User: The target is bacterial hypoxanthine phosphoribosyltransferase.

Target sequence: MEKEEKIRVLFSEEEIEKRVSELAEEIGRDYAGKDLHLVCILKGAAPFMCELAKKLNNPGVSMDFMAVSSYGSQTQSSGVVKIVKDLDEPLEGKNVLLVEDIIDTGRTLHHLEHLLRERRPASLEICTLLDKPERREVEVDVKYKGFWVPDVFVVGYGIDYAQKYRALNYIGEVIL

Starting binder: SRADEMLRRLMRFIAEAGDDLDEEELIALQELFILYWQYLQAVAAAGDDEEEDEEAEAIFESFEREFDELEREAEQ

In silico complex, binder last:
């Protein structure tokens, strides 16, 4: 019997490489002559942030990492998160770029944005590899967006479907 | 390249780990990404000069050692 799941490529490895390079050029121009502090939400955004940082032409690039989880049993509806691993450095006075792998409802990101602004960065902007605005429930101002994705099941580049396909080096759509 | 292999190992680990990592494991993962970043900087500074590869090699050895530790912890 043939497998029911099919994966349609949305963005090839080459397209991802090119797009990340374009993002790095855009960010590099906007932050020219400024220190840039990248904040990564572990764990899914980390490879994207590292590739982005590799392509940035900004001598003042630094990195910090944060990990969050659902708070209790009310994860998606409220967007409230528990900090599992906090930042190592204060953000006060820094030009912060929050790096995400995908934004859909915006609830978690909205809460994270609030938490980070309480630390008084000089500026705070958001960069995401994937943006799924059709799922948006809370408005979030995302300055740098890699790819627009429709309301489909996305896999690859760390994103799974039924515990499969995370390791694909491209981004795909599950066809049911 | 060795940098590509390091990143590929990191990405595979993240893909396989799911949401099961505790705080200590997340700190270890962050340290591995910092070592990867430091390796990239060391290689870029060295170009193809073998004399400058010693710093990159030391960073790589630390990366391998710390990654092996993380994988052992994650198996428990």
């Amino acid at each position: 019997m043939e497998k029911e799941e099919k994966i349609r490529v949305l963005f090839s490895e080459e397209e991802i490489e090119k797009r990340v390079s374009e993002l790095a050029e855009e960010i590099g121009r906007d932050y020219a002559g400024k220190d840039l502090h990248l904040v990564c939400i572990l764990k899914g955004a980390a490879p994207f942030m590292c590739e982005l940082a590799k392509k940035l032409n900004n001598p003042g690039v630094s990195m910090d990492f944060m990990a969050v989880s659902s708070y209790g049993s009310q994860t998606q509806s409220s967007g409230v998160v528990k900090i599992v691993k906090d930042l190592d450095e204060p953000l006060e006075g820094k030009n912060v770029l929050l790096v995400e792998d995908i934004i859909d409802t915006g609830r978690t990101l909205h809460h994270l944005e609030h938490l980070l602004r309480e630390r008084r960065p000089a500026s705070l902007e958001i960069c995401t590899l994937l943006d799924k605005p059709e799922r948006r429930e809370v408005e979030v101002d995302v300055k740098y967006k890699g790819f627009w994705v429709p309301d489909v099941f996305v896999v690859g580049y760390g994103i799974d479907y039924a515990q499969k396909y995370r390791a694909l080096n491209y981004i795909g759509e599950v066809i049911l | 390249s060795r940098a590509d292999e390091m990143l590929r190992r990191l990405m595979r680990f993240i893909a396989e780990a799911g949401d099961d990592l505790d705080e200590e494991e997340l700190i270890a993962l962050q340290e591995l990404f910092i070592l990867y970043w430091q390796y990239l900087q060391a290689v870029a500074a060295a170009g193809d000069d073998e004399e400058e590869d010693e710093e990159a090699e030391a960073i790589f050895e630390s990366f391998e050692r710390e990654f092996d530790e993380l994988e052992r912890e994650a198996e428990q």

Expert: All structures and binding effects discussed here are computed rather than measured.

User: Does Q30L with Y36Q damage the interface?

Expert: Yes, binding is predicted to suffer. In the starting binder, our template, Gln30 rests on target Phe65 and hydrogen-bonds to Lys85 and Asp88, while binder Tyr36 contacts target Cys50. Leucine cannot make those bonds, but the variant has no reliable pose, and either mutation could be responsible.

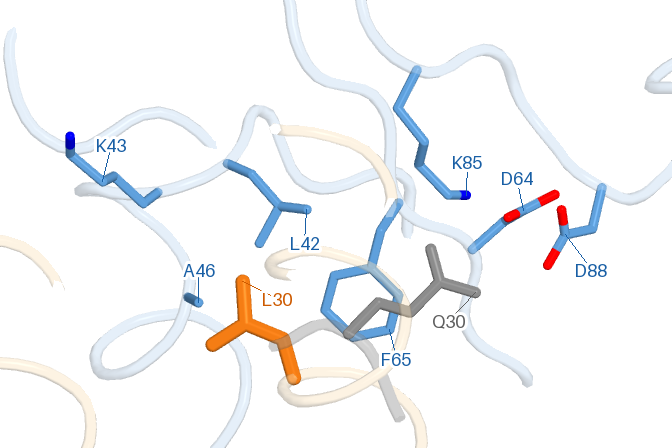
Q30L overlaid on the earlier pose near Phe65, Lys85 and Asp88, with the old side chain gray, the new orange and target residues blue. Here and below, any dashes link polar atoms that lie close in one sampled model; the text follows the consensus of the predictions, so the two can differ.

User: How would you classify M11Q with F33Q?

Expert: Strongly affinity-reducing, by prediction. Binder Met11 touches target Pro47 and Tyr157, and binder Phe33 covers the target's Ala46, Pro47, Cys50 and Phe65. Polar glutamines probably suit these hydrophobic surfaces poorly, though no dependable pose emerges.

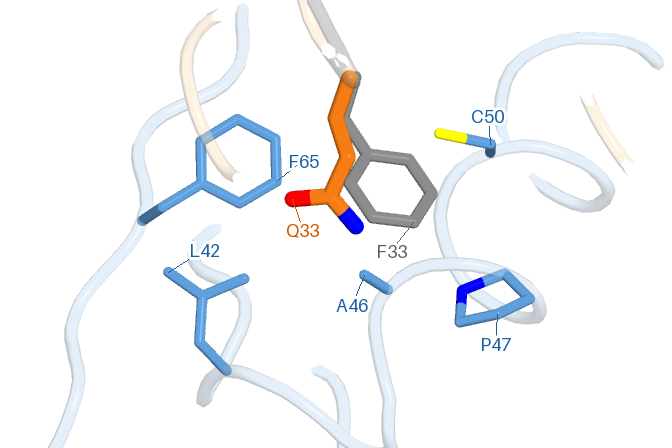
F33Q overlaid on the earlier pose beside target Ala46, Pro47, Cys50 and Phe65.

User: Suppose L21I were present. Would the binder be poorer?

Expert: No, it should be about as good. Either side chain in this binder loop only grazes target Lys43, and small contact shifts along the first helix bring no net change.

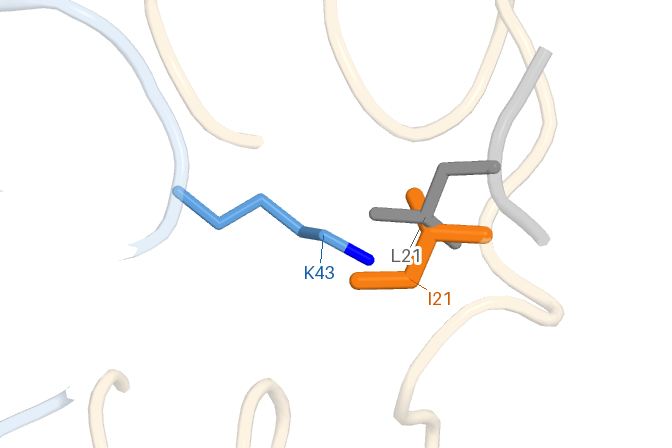
L21I beside target Lys43.

User: Is the binder worse than the template after Q30Y?

Expert: Yes, it is predicted to bind worse. Tyrosine still lies against target Phe65 and hydrogen-bonds to Asp88, but only presses against Lys85, losing that hydrogen bond. Glutamine's amide can donate and accept at once, which may suit this oppositely charged pair better.

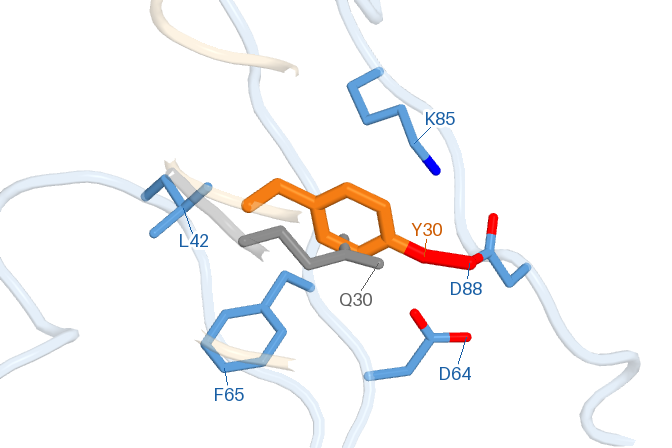
Q30Y among target Phe65, Lys85 and Asp88.

User: Do M11Y and G18E together harm the interface?

Expert: No, predicted binding holds. Binder Tyr11 keeps methionine's contact with target Pro47 but loses Tyr157. In the binder's loop, Glu18 gives up glycine's backbone hydrogen bond to target Lys43 and finds no stable partner, so that bond seems dispensable here.

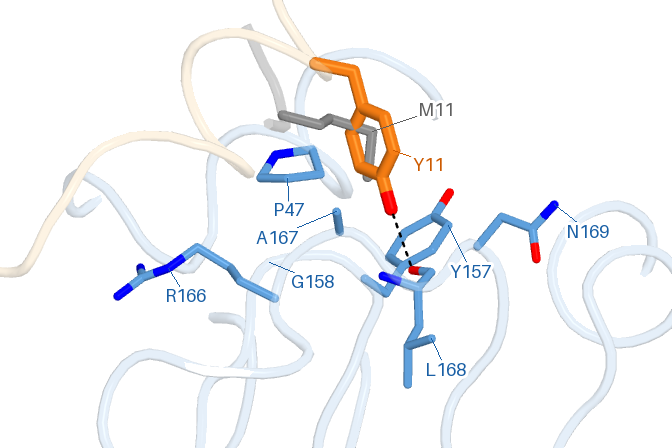
M11Y near target Pro47 and Tyr157.

User: Where does F33Q alone fall?

Expert: It is predicted to reduce affinity, and its pose is uncertain. Replacing the ring with an amide probably leaves the target's hydrophobic patch around Ala46, Cys50 and Phe65 poorly covered. The drop is smaller than with M11Q included, suggesting that mutation also costs something.

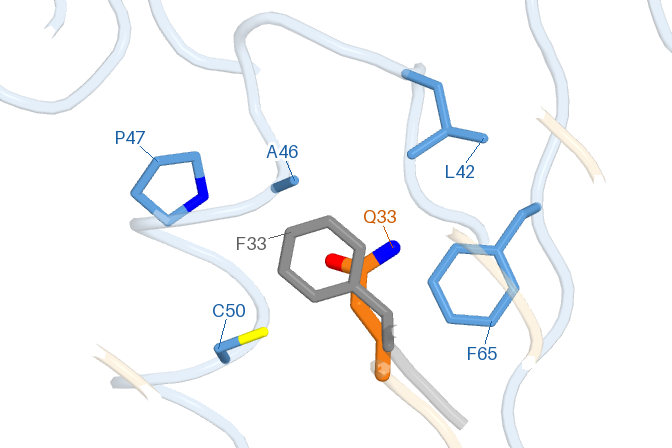
F33Q beside target Ala46, Pro47, Cys50 and Phe65.

User: Would E23F make it a poorer binder?

Expert: No, about as good in the predictions. On the binder's second helix, Glu23 only brushes target Val84 and Lys85. Phenylalanine settles against Lys85, but binder Leu7 leaves target Pro47, and there is no net gain.

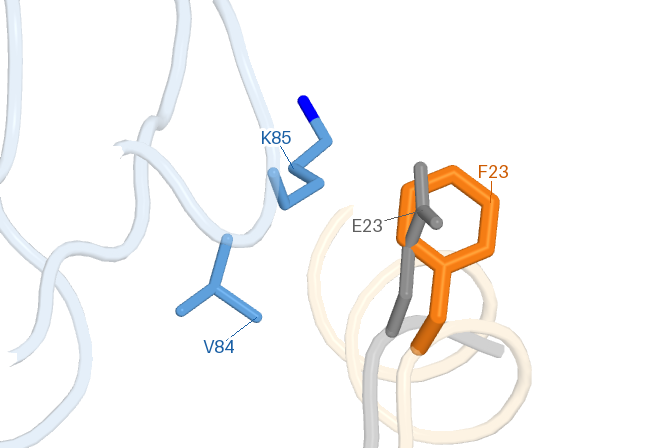
E23F near target Val84 and Lys85.

User: Does I14T with Q30L bind worse than the template?

Expert: Yes, far worse, as modelled. Binder Ile14 lies against target Lys43, and threonine offers less nonpolar surface, while Leu30 cannot hydrogen-bond to target Lys85 or Asp88. Both losses could matter, but no trustworthy pose shows what happens.

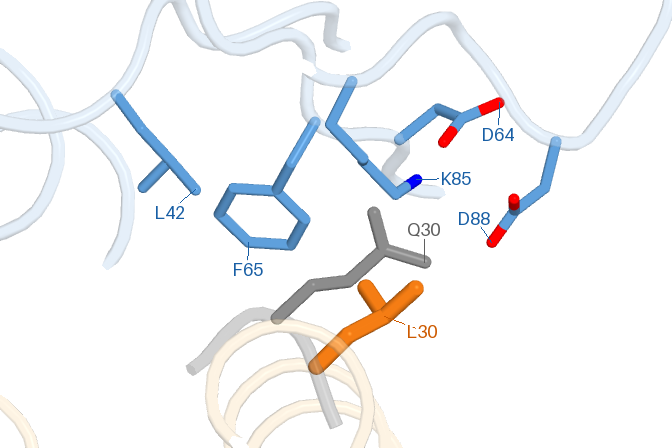
Q30L near target Phe65, Lys85 and Asp88.

User: Is the interface damaged by L26M with Q30Y?

Expert: Yes, binding is expected to suffer. Binder Leu26 contacts target Ala67 and Val84, whereas methionine turns to Leu42 and Lys43. Binder Tyr30 hydrogen-bonds to target Asp64 and Asp88 but again loses the bond to Lys85. Binder Asp19 also approaches the like-charged target Asp160. Q30Y is unfavorable alone, so methionine's share is unclear.

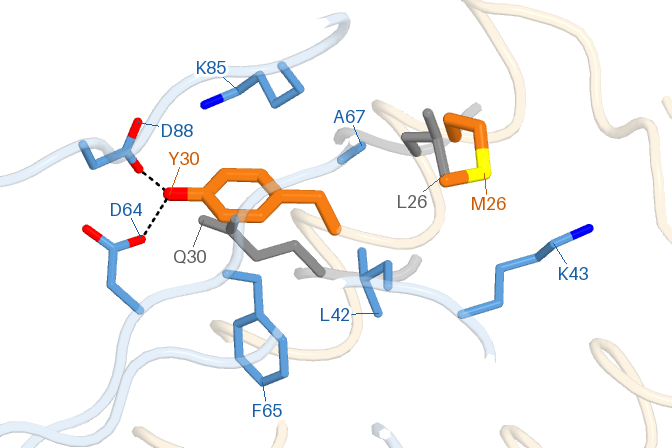
Q30Y and L26M near target Leu42, Lys43, Asp64, Ala67, Lys85 and Asp88.

User: How would you classify D19K?

Expert: Neutral, by prediction. Asp19, in the binder's loop, hardly reaches target Lys43. Lys19 makes a backbone hydrogen bond with it, and binder Leu21 also moves against it. The side chain's charge seems to matter little here.

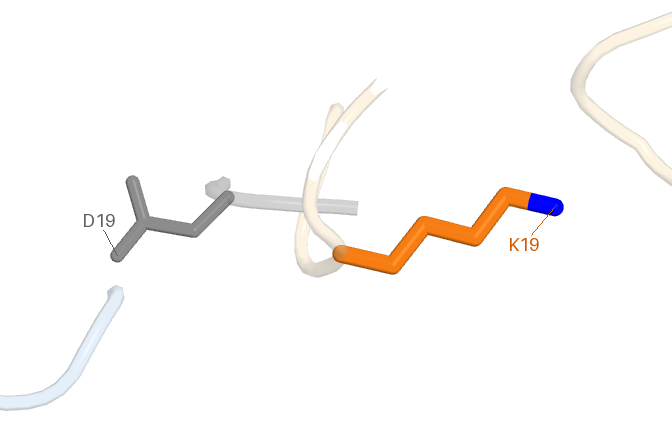
D19K, with the old binder overlaid on the new pose and no target residue close enough to draw.

User: Suppose I14L and E16D were present. Would binding be poorer?

Expert: No, it should be about the same. Binder Leu14 rests on target Lys43 as isoleucine does, plausibly along the lysine's hydrocarbon stem. Neither acid at binder position 16 keeps a lasting target contact.

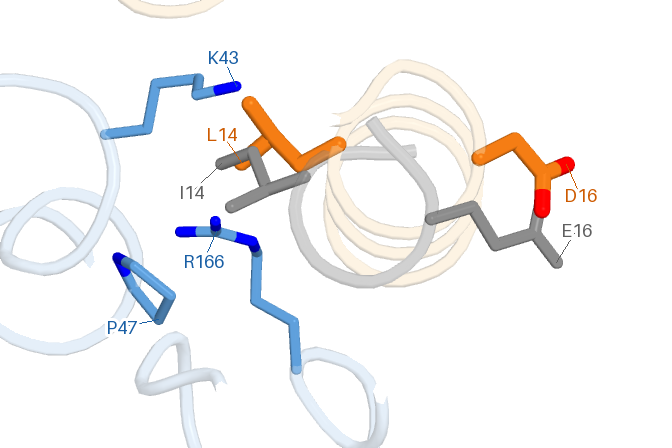
I14L and E16D, with target Lys43, Pro47 and Arg166.

User: Is the binder worse after I14W with A15N?

Expert: Yes, predicted binding is worse. In the template, Ile14 meets target Lys43 and Ala15 meets target Arg166. Larger residues might crowd this part of the first helix, but the pose is unreliable and neither mutation is isolated.

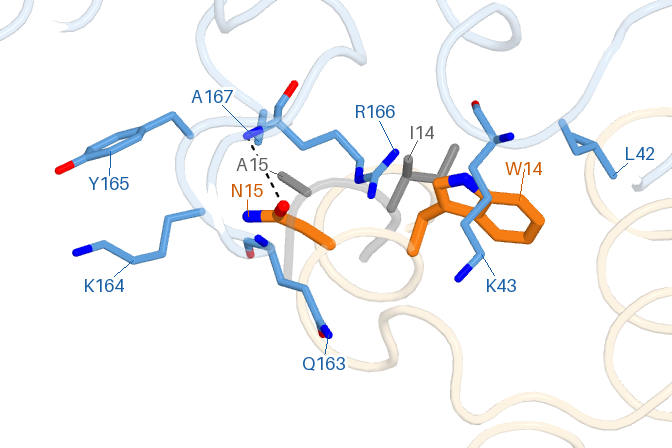
I14W and A15N near target Lys43 and Arg166.

User: Does L26V with Q30D hurt the interface?

Expert: Yes, binding is predicted to suffer, with no convincing pose. Valine may fall short of target Ala67 and Val84, which binder Leu26 reaches. Aspartate is shorter than binder Gln30 and could be repelled by target Asp88. Either might explain the decline.

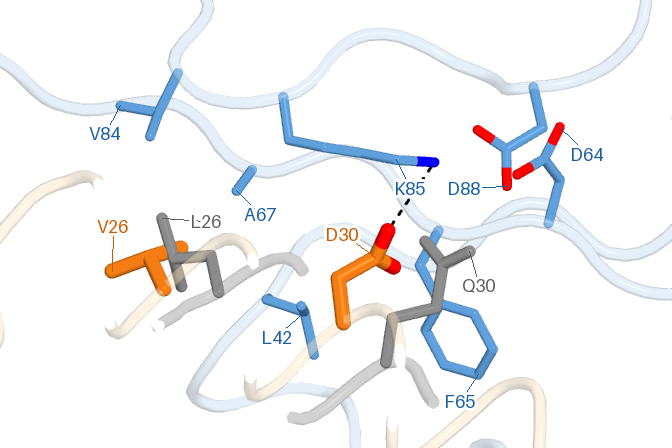
Q30D and L26V near target Ala67, Val84, Lys85 and Asp88.

User: What class does W37V fall into?

Expert: Strongly affinity-enhancing, by prediction, and it becomes the template. Binder Trp37 lies on target Ala53, Val61 and Met63, whereas valine sits against Cys50 and Met63. Binder Met11 also gains contact with target Arg166. A compact hydrophobic residue may let the second helix seat better, though the contacts alone don't explain so large a gain.

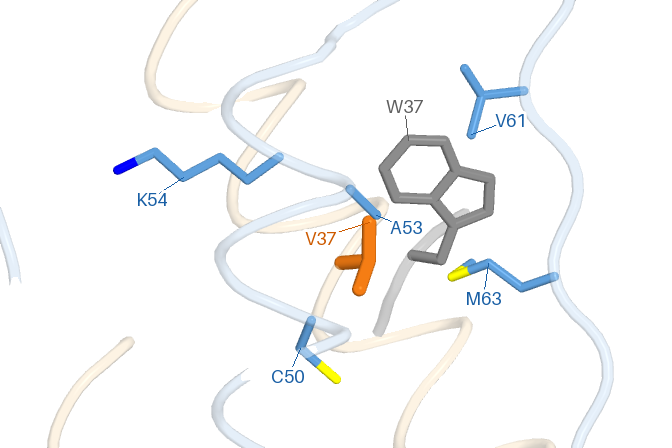
W37V among target Cys50, Ala53, Val61 and Met63.

User: Would adding F33L and Q41W make it a poorer binder?

Expert: No, a better one in the predictions, so both join W37V in the template. Binder Leu33 keeps phenylalanine's contacts with target Ala46, Cys50 and Phe65, giving up Leu42. Binder Gln41 only skims the target, but tryptophan lies against Ala53, Asn57 and Val61 and hydrogen-bonds to the Ala53 backbone.

The gain comes despite a few lost contacts, including binder Asp19's salt bridge to target Lys43. Tryptophan's added surface is a plausible cause, but neither mutation appears alone.

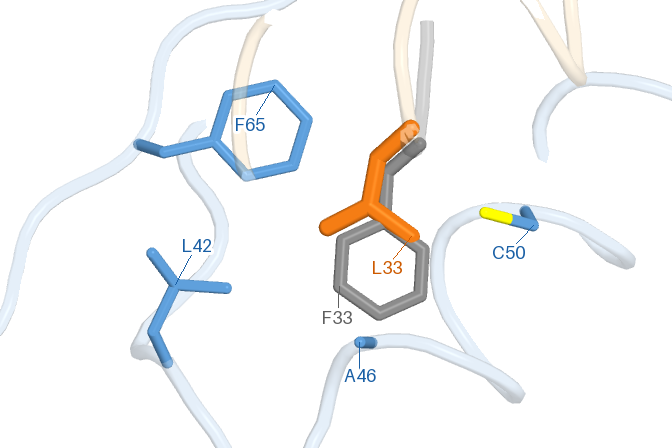
F33L beside target Leu42, Ala46, Cys50 and Phe65.

User: Is the binder worse than this template after D19E?

Expert: No, it is expected to bind about the same. Aspartate grazes target Lys43, Gln163 and Arg166, and glutamate just Lys43 and Gln163. As with D19K, this loop position appears permissive.

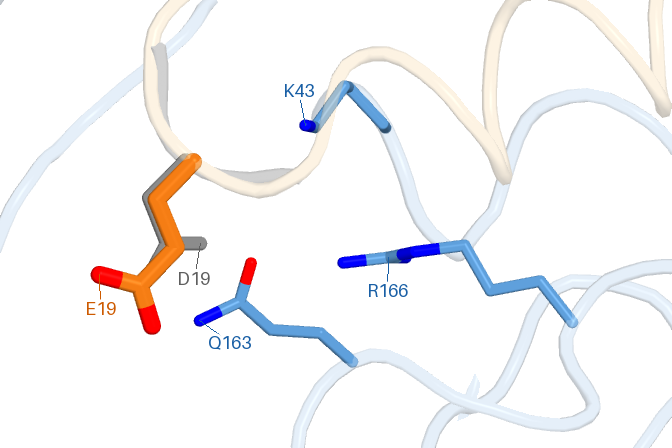
D19E near target Lys43, Gln163 and Arg166.

User: Do G18D and L26E together damage the interface?

Expert: Yes, predicted binding suffers greatly. Binder Asp18 trades glycine's backbone hydrogen bond to target Lys43 for a hydrogen bond to Gln163. Binder Glu26 keeps leucine's contacts with target Ala67 and Lys85 and forms a salt bridge with Lys43, but loses Val84. Placing a charge in a partly hydrophobic site may cost more than the bridge repays, though G18D could also contribute.

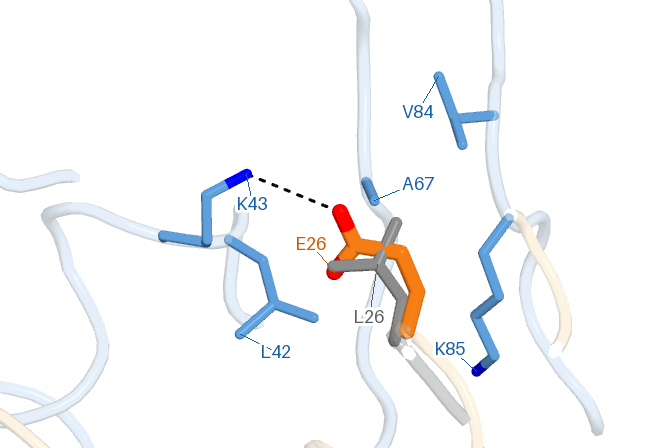
L26E among target Lys43, Ala67, Val84 and Lys85.

User: Which design is best overall, and what does this target want?

Expert: The best carries F33L, W37V and Q41W. It has a confidently modelled interface and is predicted to bind far better than the starting binder.

Final sequence: SRADEMLRRLMRFIAEAGDDLDEEELIALQELLILYVQYLWAVAAAGDDEEEDEEAEAIFESFEREFDELEREAEQ

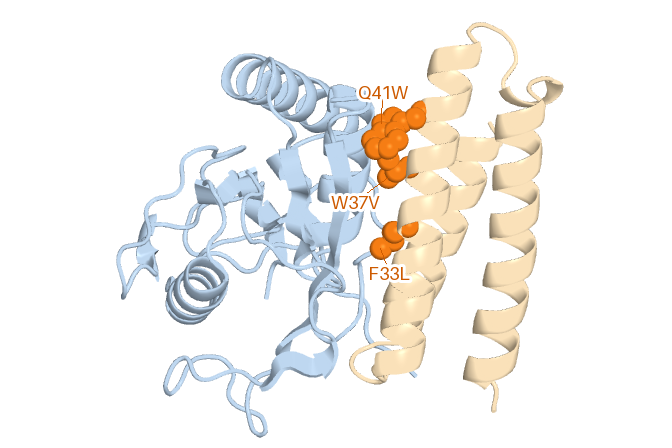
The final complex, with the target pale blue, the binder pale orange and side chains that differ from the start as orange spheres.

The predictions favor a largely hydrophobic face on the binder's second helix: Leu26 against target Ala67 and Val84, leucine or phenylalanine at 33 over Ala46, Cys50 and Phe65, and compact Val37 against Cys50 and Met63. Alongside Leu33, they favor Trp41 by target Ala53 and Val61. Binder position 30 does best as glutamine, linking target Lys85 and Asp88.

On the first helix, methionine or tyrosine at 11 suits target Pro47, and isoleucine or leucine at 14 suits Lys43. Binder positions 16, 19, 21 and 23 tolerate the changes tried.

The predictions disfavor glutamine at 33, tyrosine at 30 and tryptophan at 37. Paired mutations suggest, less firmly, avoiding other replacements at 30, glutamine at 11, threonine or tryptophan at 14, and a charge at 26.